Q: Let's start with the chemistry of the site. The target is a regulatory domain protein from Caldicellulosiruptor. What does its surface ask of a nanobody?

A: It asks for several things at once. Greasy side chains (I21, I25, L90, I108) sit among acids (D24, E84, E91, E115, E116) and two lysines (K111, K112), and a loop near the chain's end, S121 to V124, offers backbone to bond with. A binder has to bury grease without stranding charge. None of what follows has been checked at the bench: poses and outcomes alike are computed.

Q: Here are the sequences, each numbered straight along its chain.
Target: MKKIELLKQDMDKVIKEIFMIAIDILGGPKKLVEYKRLTWLASLMEAIFVIYLHNEENKSADEIAEFLGISSQTAKTILQSKPEYAQMKLENSESSEKTHIAGGIAKIAYKKWKEENEKGSMAV
Starting nanobody: QVQLVESGGGLVQAGGSLRLSCAASGISGGFFRAGWYRQAPGKERELVAGIRSLGSRTYYADSVKGRFTISRDNAKNTVYLQMNSLKPEDTAVYYCAALGMIRPTTPYWGQGTQVTVSS

This is the structural model for those sequences.
């Protein structure tokens, strides 16, 4: 288990960092426009918040929903999302399984954010 | 299929400069991590410079700080190593390694490019 030892400071800063990683995963600003993915941005920010609060602050879906002012079902749907299905959608635009796509992308971005903040390894 | 192809190596006199390139194909989601390693005869392979998905996060071995600069061009899926003020001790085979944001999830390596610095 890895822990971030420094104080939890600016949640908005961390959420923005994860969001920028997600933008890169989506191919950057031009691809977002070209592929008409701009409507995903609000859902993506919401999903990142949900995943961060669950994993870093151990909040339940109901606690997350109350904190963010969203429905409990929205939080549950995001937490149940499958990143592998989001990856398939991004790479092939295949017919999707039932999953919250922004939630899946947010999980991929969150995992990369965690890996980027790991101590001790400078290796690729 | 992921492939990394290094270029830009060669013979140069001490004090000179070279620019290495690593062109990647088959990477998904752009580079997550990329880096340059080197291996001199009789020595272990060492990490020389690394770059992370946020381009402001770079690493340099102490022996090359201030002389080498790693960078990337996302549009070309290419990572660069600008090597200035070269020394005979920099003589080695230089290897590119990379991970993708989505794919690959284990490091892939190029075949290497020889850099030889004569005094």
């Amino acid at each position: 288990m890895k822990k971030i030892e420094l104080l939890k400071q600016d949640m908005d800063k961390v959420i923005k960092e994860i969001f920028m990683i997600a933008i890169d995963i989506l191919g950057g600003p031009k691809k977002l426009v070209e592929y008409k993915r701009l409507t995903w941005l609000a859902s993506l920010m919401e999903a990142i918040f949900v995943i961060y609060l669950h994993n870093e602050e151990n909040k339940s879906a109901d606690e997350i929903a109350e904190f963010l002012g969203i429905s409990s079902q929205t939080a549950k749907t995001i937490l149940q999302s499958k990143p592998e299905y989001a990856q398939m959608k991004l790479e092939n635009s295949e017919s999707s399984e039932k999953t919250h796509i922004a939630g899946g992308i947010a999980k991929i971005a969150y995992k990369k954010w965690k890996e980027e903040n790991e101590k001790g390894s400078m290796a690729v | 299929q992921v492939q990394l192809v290094e270029s830009g190596g060669g013979l140069v006199q001490a004090g000179g400069s070279l620019r290495l390139s690593c062109a990647a194909s088959g990477i998904s989601g752009g580079f997550f991590r990329a880096g340059w390693y080197r291996q001199a005869p009789g020595k272990e392979r060492e990490l020389v410079a690394g770059i992370r998905s946020l381009g402001s996060r770079t690493y340099y071995a102490d022996s090359v700080k201030g002389r080498f600069t790693i960078s990337r061009d996302n549009a070309k899926n290419t990572v660069y190593l600008q090597m200035n003020s070269l020394k005979p001790e920099d003589t080695a085979v230089y290897y590119c390694a990379a991970l993708g944001m989505i794919r690959p999830t284990t490091p892939y390596w190029g075949q290497g490019t020889q850099v030889t610095v004569s005094s």
Each step tries its swaps on the best design so far, the parent. The first is R52S+R57S+R103S. In the parent, R52 and R57 in the second loop pack on the target's E116. R52 also bonds to the backbone of S121, R57 forms a salt bridge with E116, and R103 in the third loop forms one with E91. What is predicted to happen to binding?

A: It gets weaker, by prediction, and the parent stays. The model finds no dependable pose for the variant, so its new contacts can't be read. Serine is short and uncharged, so losing positive charge beside E116 is a likely cause, though the three swaps can't be separated.

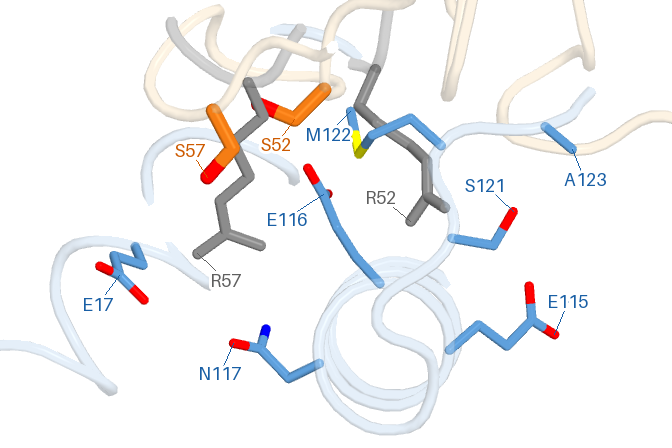
R52S and R57S near the target's E116, S121 and M122, with the old side chains in gray, the new ones in orange and the target's residues in blue. Here and below, any dashes link polar atoms that lie close in one sampled model; the description keeps to bonds found in a majority of the models.

Q: Next is R33L+I102V. R33, in the first loop, bonds to the backbone of the target's A123 and packs on V124. I102, in the third loop, packs on Q87. What verdict do the predictions give?

A: Unfavourable: predicted binding drops by a large margin, and the parent stays. Again there is no trustworthy pose. Leucine can't make the hydrogen bond that R33's side chain makes, and valine is smaller than isoleucine, so either loss may contribute.

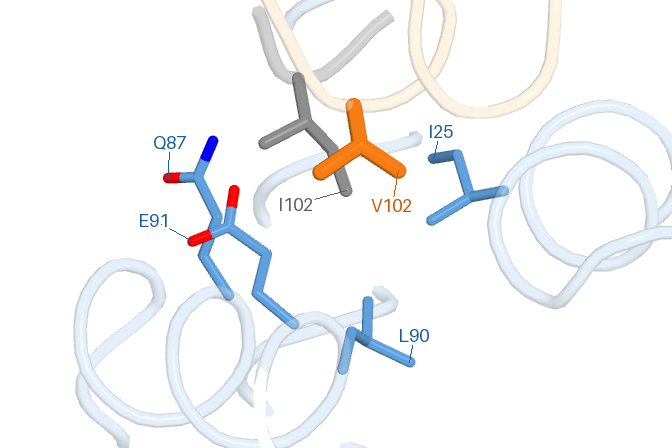
I102V beside the target's I25, Q87, L90 and E91.

Q: The same two positions again, now R33P+I102L. What is the predicted effect on affinity?

A: A decrease, plain rather than large, and the parent is unchanged. The pose is unreliable here too. Proline, like leucine, lacks R33's charge and its side-chain hydrogen bond, which may be the trouble. Nothing here shows what I102L does by itself.

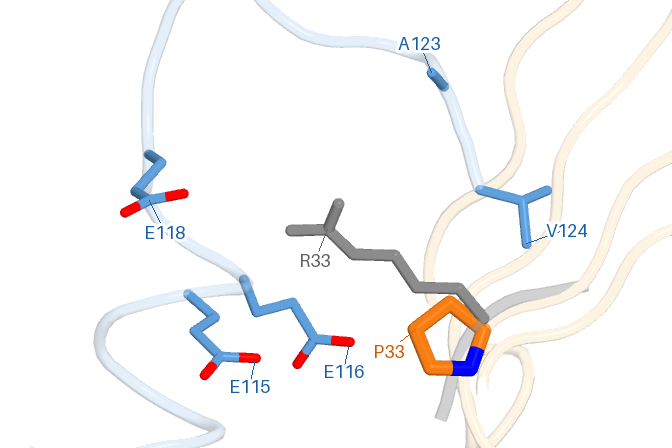
R33P laid onto the earlier design's pose, near the target's E115, A123 and V124.

Q: Now I102L comes with a different partner, L99R. L99 is in the third loop and packs on the target's V124. How should L99R+I102L be ranked against the parent?

A: Above it, by prediction, so both swaps carry forward. R99 still packs on V124 and adds a salt bridge with the target's E115. L102 now packs on I25, Q87, L90 and I108, where I102 touched only Q87, and its backbone bonds to Q87. A positive charge near an acid and a better-buried greasy side chain both plausibly help, but the shares are unknown.

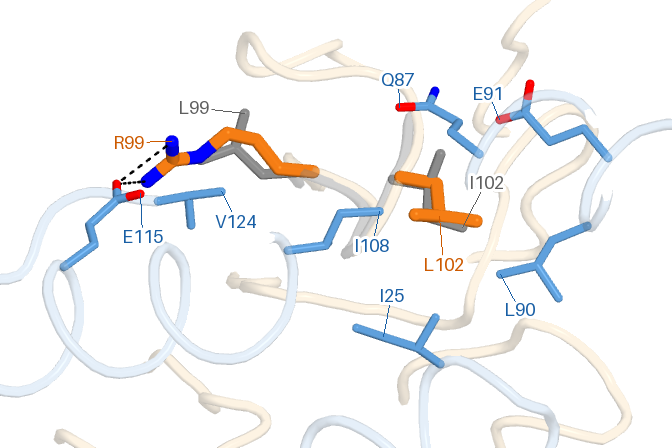
L99R and I102L among the target's I25, Q87, L90, I108 and E115.

Q: In this new parent R57 has only a slight contact with the target's E116, while R103 keeps its salt bridge with E91. Should R57N+R103D go into the next round?

A: No; it is predicted to undermine binding badly, and the parent holds. No pose is dependable. D103 would put a negative charge where R103 met the acidic E91, so repulsion is a reasonable suspicion. R57N can't be cleared, though its position had less to lose.

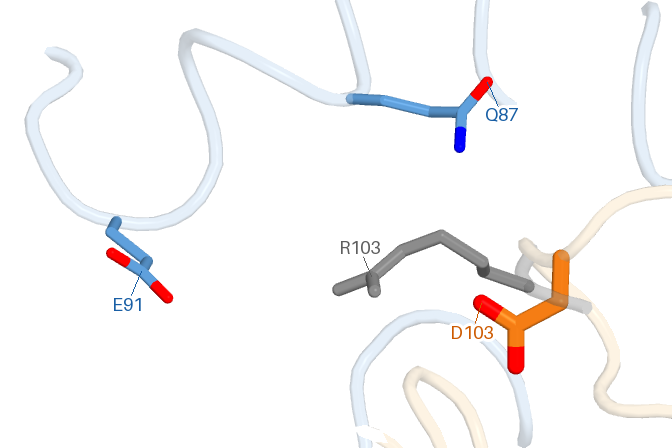
R103D facing the target's E91 and Q87.

Q: What is predicted for G55S+R103S+P104L? G55, in the second loop, and P104, in the third, have no steady contact with the target, and R103 still pairs with E91.

A: Binding improves, by prediction, and all three swaps join the parent. S55 bonds to the target's E116 through both its backbone and its side chain. S103 gives up the salt bridge, but its backbone bonds to K112. L104 packs on P83, E84 and Q87. There are costs: S28 loses its hydrogen bond to E91, and R99 now sits near the like-charged K112. The new contacts probably outweigh them, with no way to say which matters most.

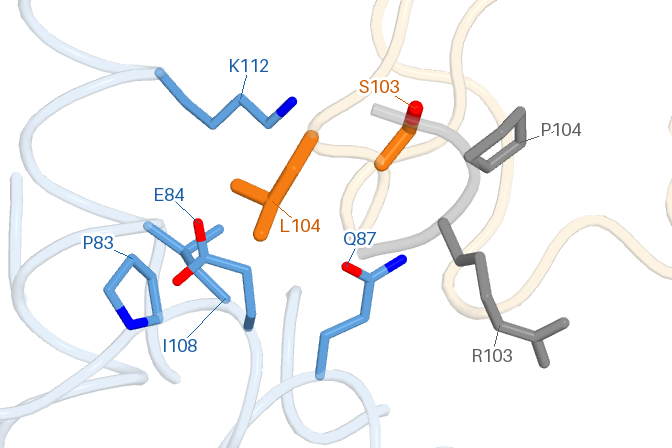
R103S and P104L near the target's P83, E84, Q87 and K112, with the old binder laid onto the new pose.

Q: Next, L54R+R99A+L102S. L54, in the second loop, packs on the target's I21 and E116. R99 pairs with E115, and L102 packs on Q87 and L90. What verdict does this get?

A: Unfavourable; predicted binding goes down, and the parent stays. R54 does gain a salt bridge with the target's D24, and R52 and R57 find new backbone bonds. But A99 loses the pairing with E115, and S102 makes only slight contacts. The lost charge pair and lost greasy packing probably cost more than the new polar contacts return.

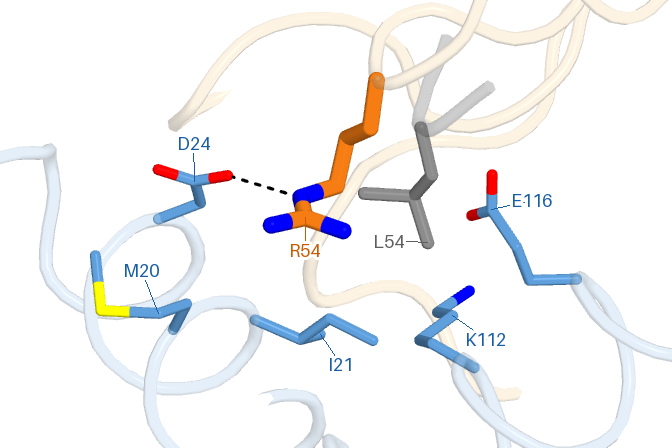
L54R near the target's I21, D24 and E116.

Q: Evaluate R99Y+G100D+L104F. In the parent, R99 pairs with the target's E115, G100 lightly touches K112, and L104 packs on P83, E84 and Q87.

A: Affinity is predicted to fall sharply, so nothing carries forward. The variant has no reliable pose. Tyrosine can't replace the salt bridge to E115, which may be part of the reason. The contacts can't divide the blame among the three.

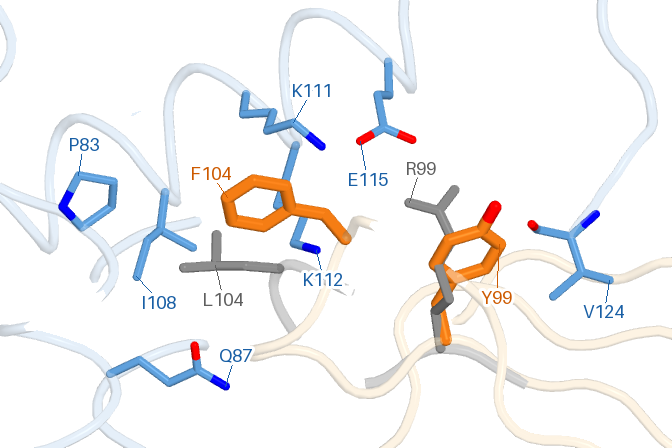
R99Y and L104F laid onto the earlier design's pose, near the target's P83, Q87, K112 and E115.

Q: How should S28I+L104I rank? S28, in the first loop, has only a light contact with the target's E91, and L104 packs as before.

A: Above the parent, by prediction, and both swaps are kept. I28 now packs on E91. I104 packs on P83, E84 and I108, and its backbone bonds to Q87. Extra greasy contact is a fair explanation, shared between the two positions.

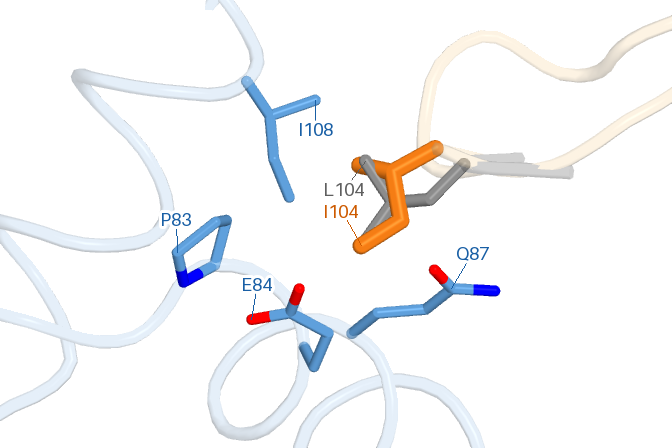
L104I against the target's P83, E84, Q87 and I108.

Q: Should G29R+F32E+I104Y go forward? G29 and F32 are in the first loop. G29 lightly touches the target's D24, I25 and G27, while F32 packs on K112 and E115.

A: No; binding is predicted to weaken, and the parent stays. It looks tempting on paper: R29 bonds to the backbone of I25 and L26, E32 pairs with K112, and Y104 adds packing on K111. But R29 also sits near the target's like-charged R37, and E32 near its acids E115 and E116. That repulsion may cancel the gains.

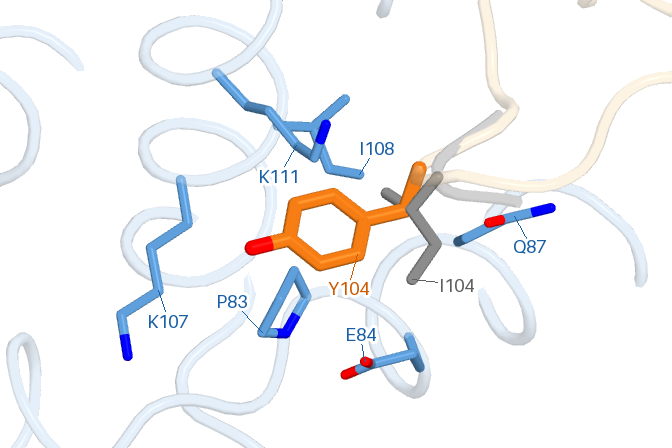
I104Y near the target's P83, E84, I108 and K111.

Q: What does the prediction say happens with G29L+L102I? L102 packs on the target's Q87 and L90, and the swap restores the starting residue there.

A: Binding gets much weaker, by prediction, and the parent is unchanged. With no dependable pose, the contacts don't explain it. Isoleucine matches leucine in size and greasiness, so if position 102 is to blame, shape is the likelier issue. The bulk added at G29 is equally open to suspicion.

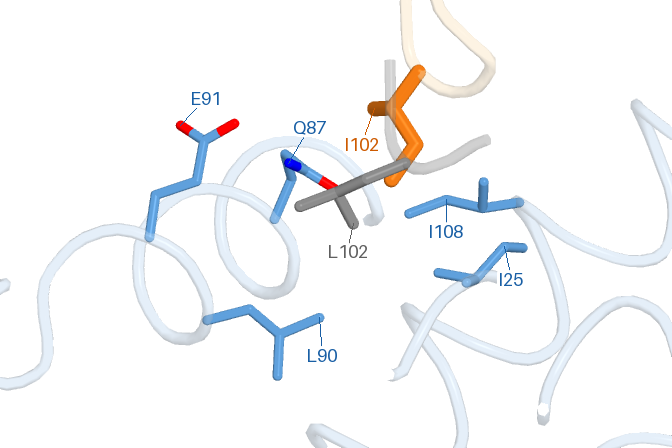
L102I among the target's I25, Q87, L90 and I108.

Q: And R33L+Y59R+I104T? R33 bonds to the backbone of the target's E115 and A123, Y59 in the second loop packs on M122, and I104 packs on P83, E84 and I108.

A: Unfavourable, with a large predicted loss; the parent stays. L33 packs on M122 and V124 but makes neither of R33's hydrogen bonds. R59 still packs on M122 and bonds to the backbone of G120. T104 is left with slight contacts. Losing R33's bonds and I104's greasy packing together probably explains much of the drop.

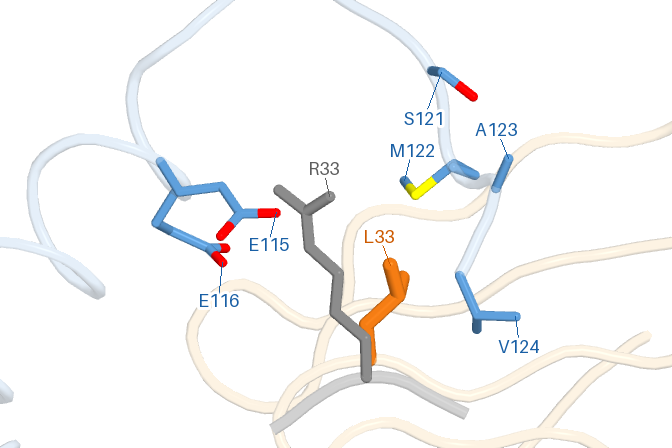
R33L near the target's E115, M122, A123 and V124.

Q: Evaluate Y59M+M101N. M101, in the third loop, packs on the target's I21 and I25, and its backbone bonds to K112.

A: Affinity is predicted to drop steeply, so the parent stands. M59 still packs on M122. N101 keeps the backbone bond and its contact with I25 but loses I21, and I104 loses its backbone bond to Q87. A polar side chain facing the isoleucines is a likely cause, though Y59M isn't ruled out.

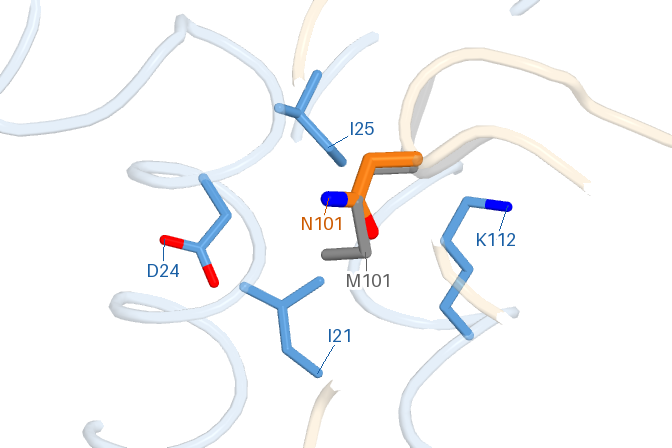
M101N beside the target's I21, I25 and K112.

Q: How does G100I+P107T rank? Both are in the third loop: G100 lightly touches the target's K112, and P107 packs on V124.

A: Above the parent, by prediction, and both swaps carry forward. The contacts don't really say why. I100 touches K112 no more than glycine did, and T107 has less contact with V124. I104 gains packing on K111, but I28 loses its packing on E91 and M101 its backbone bond to K112.

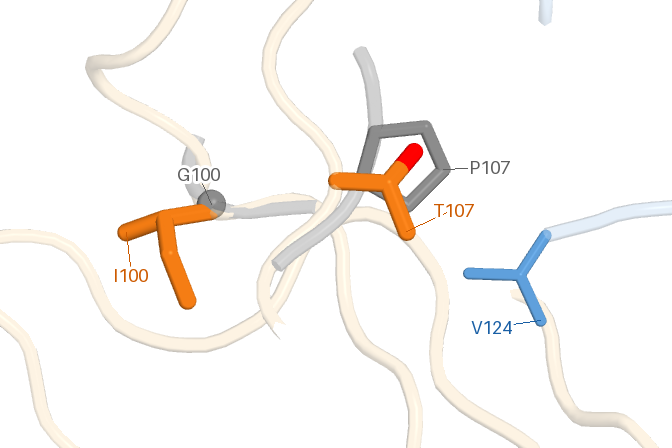
G100I and P107T near the target's V124.

Q: Should G29Y+A98L be taken up? G29 still has only light contacts, and A98, in the third loop, lightly touches the target's V124.

A: No; the predicted loss is large, and the parent stays. The contacts alone would suggest otherwise: Y29 packs on L26 and G27 and bonds to the backbone of L90, while L98 touches V124 as lightly as before. The cause isn't visible in them.

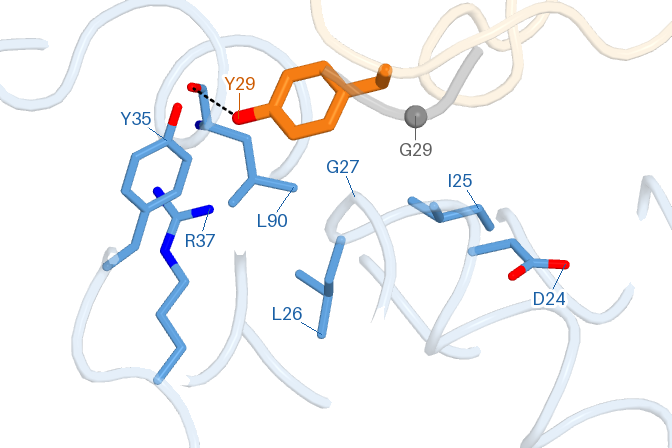
G29Y near the target's L26, G27 and L90.

Q: What is predicted for L54Y+L102H? L54 packs on the target's I21 and E116, and L102 on Q87, L90 and E91.

A: Binding gets much weaker, by prediction, so neither swap is kept. Y54 keeps its packing and adds a hydrogen bond to D24. H102 bonds to E91 but loses Q87 and L90. Trading a greasy side chain for a polar one there is the likelier fault, though Y54 isn't cleared.

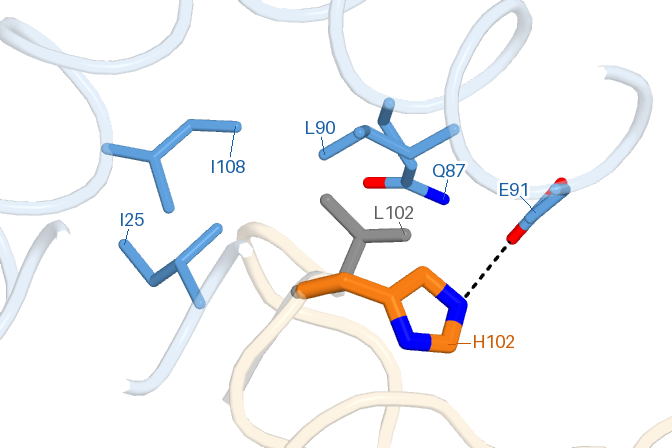
L102H near the target's Q87, L90 and E91.

Q: So which design ends up on top?

A: The parent carrying S28I, G55S, L99R, G100I, I102L, R103S, P104I and P107T. It is predicted to bind far better than the start, with a confidently modelled interface.
Final nanobody: QVQLVESGGGLVQAGGSLRLSCAASGIIGGFFRAGWYRQAPGKERELVAGIRSLSSRTYYADSVKGRFTISRDNAKNTVYLQMNSLKPEDTAVYYCAARIMLSITTTYWGQGTQVTVSS

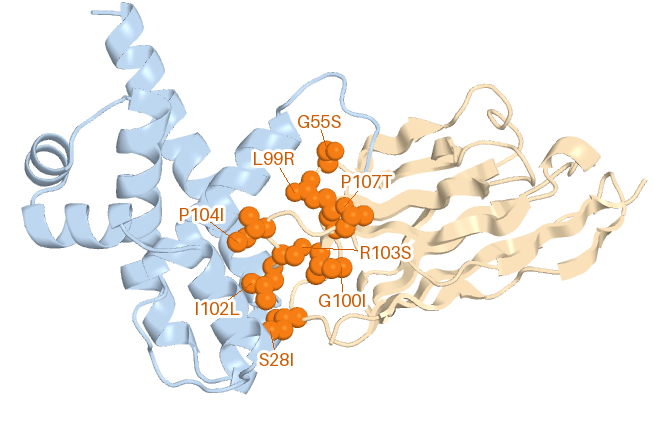
The whole final complex, with the target in pale blue, the binder in pale orange and the side chains that differ from the start as orange spheres.

Q: What, then, does this target want from a binder?

A: Every step changed at least two residues, so these are leanings, not proofs. The predictions favor a greasy centre in the third loop. Position 102 suits leucine, packed on the target's Q87, L90 and E91; variants with valine, isoleucine, serine or histidine there all fall short. Position 104 suits isoleucine, against P83, E84, Q87, I108 and K111; phenylalanine, tyrosine and threonine come with losses. M101 covers I21 and I25, and asparagine looks poor there.

Around that centre, charge has to match. R99 pairs with E115, and the alanine and tyrosine variants lose. R33 bonds to the backbone of E115 and A123, and neither leucine nor proline stands in for it. R52 is worth keeping by E116 and S121. Avoid adding acids near E91, E115 or E116.

Small residues have a place too. S55 bonds to E116, and S103 bonds to K112 through its backbone, though R103S appears in both a losing and a winning step. G29 is best left alone: arginine, leucine and tyrosine all arrive with losses, even where they add contacts. L54 also looks better kept than swapped for arginine or tyrosine.

The broader lesson is that a new hydrogen bond or salt bridge doesn't guarantee a gain. Ask what it replaces, and what like charge sits beside it.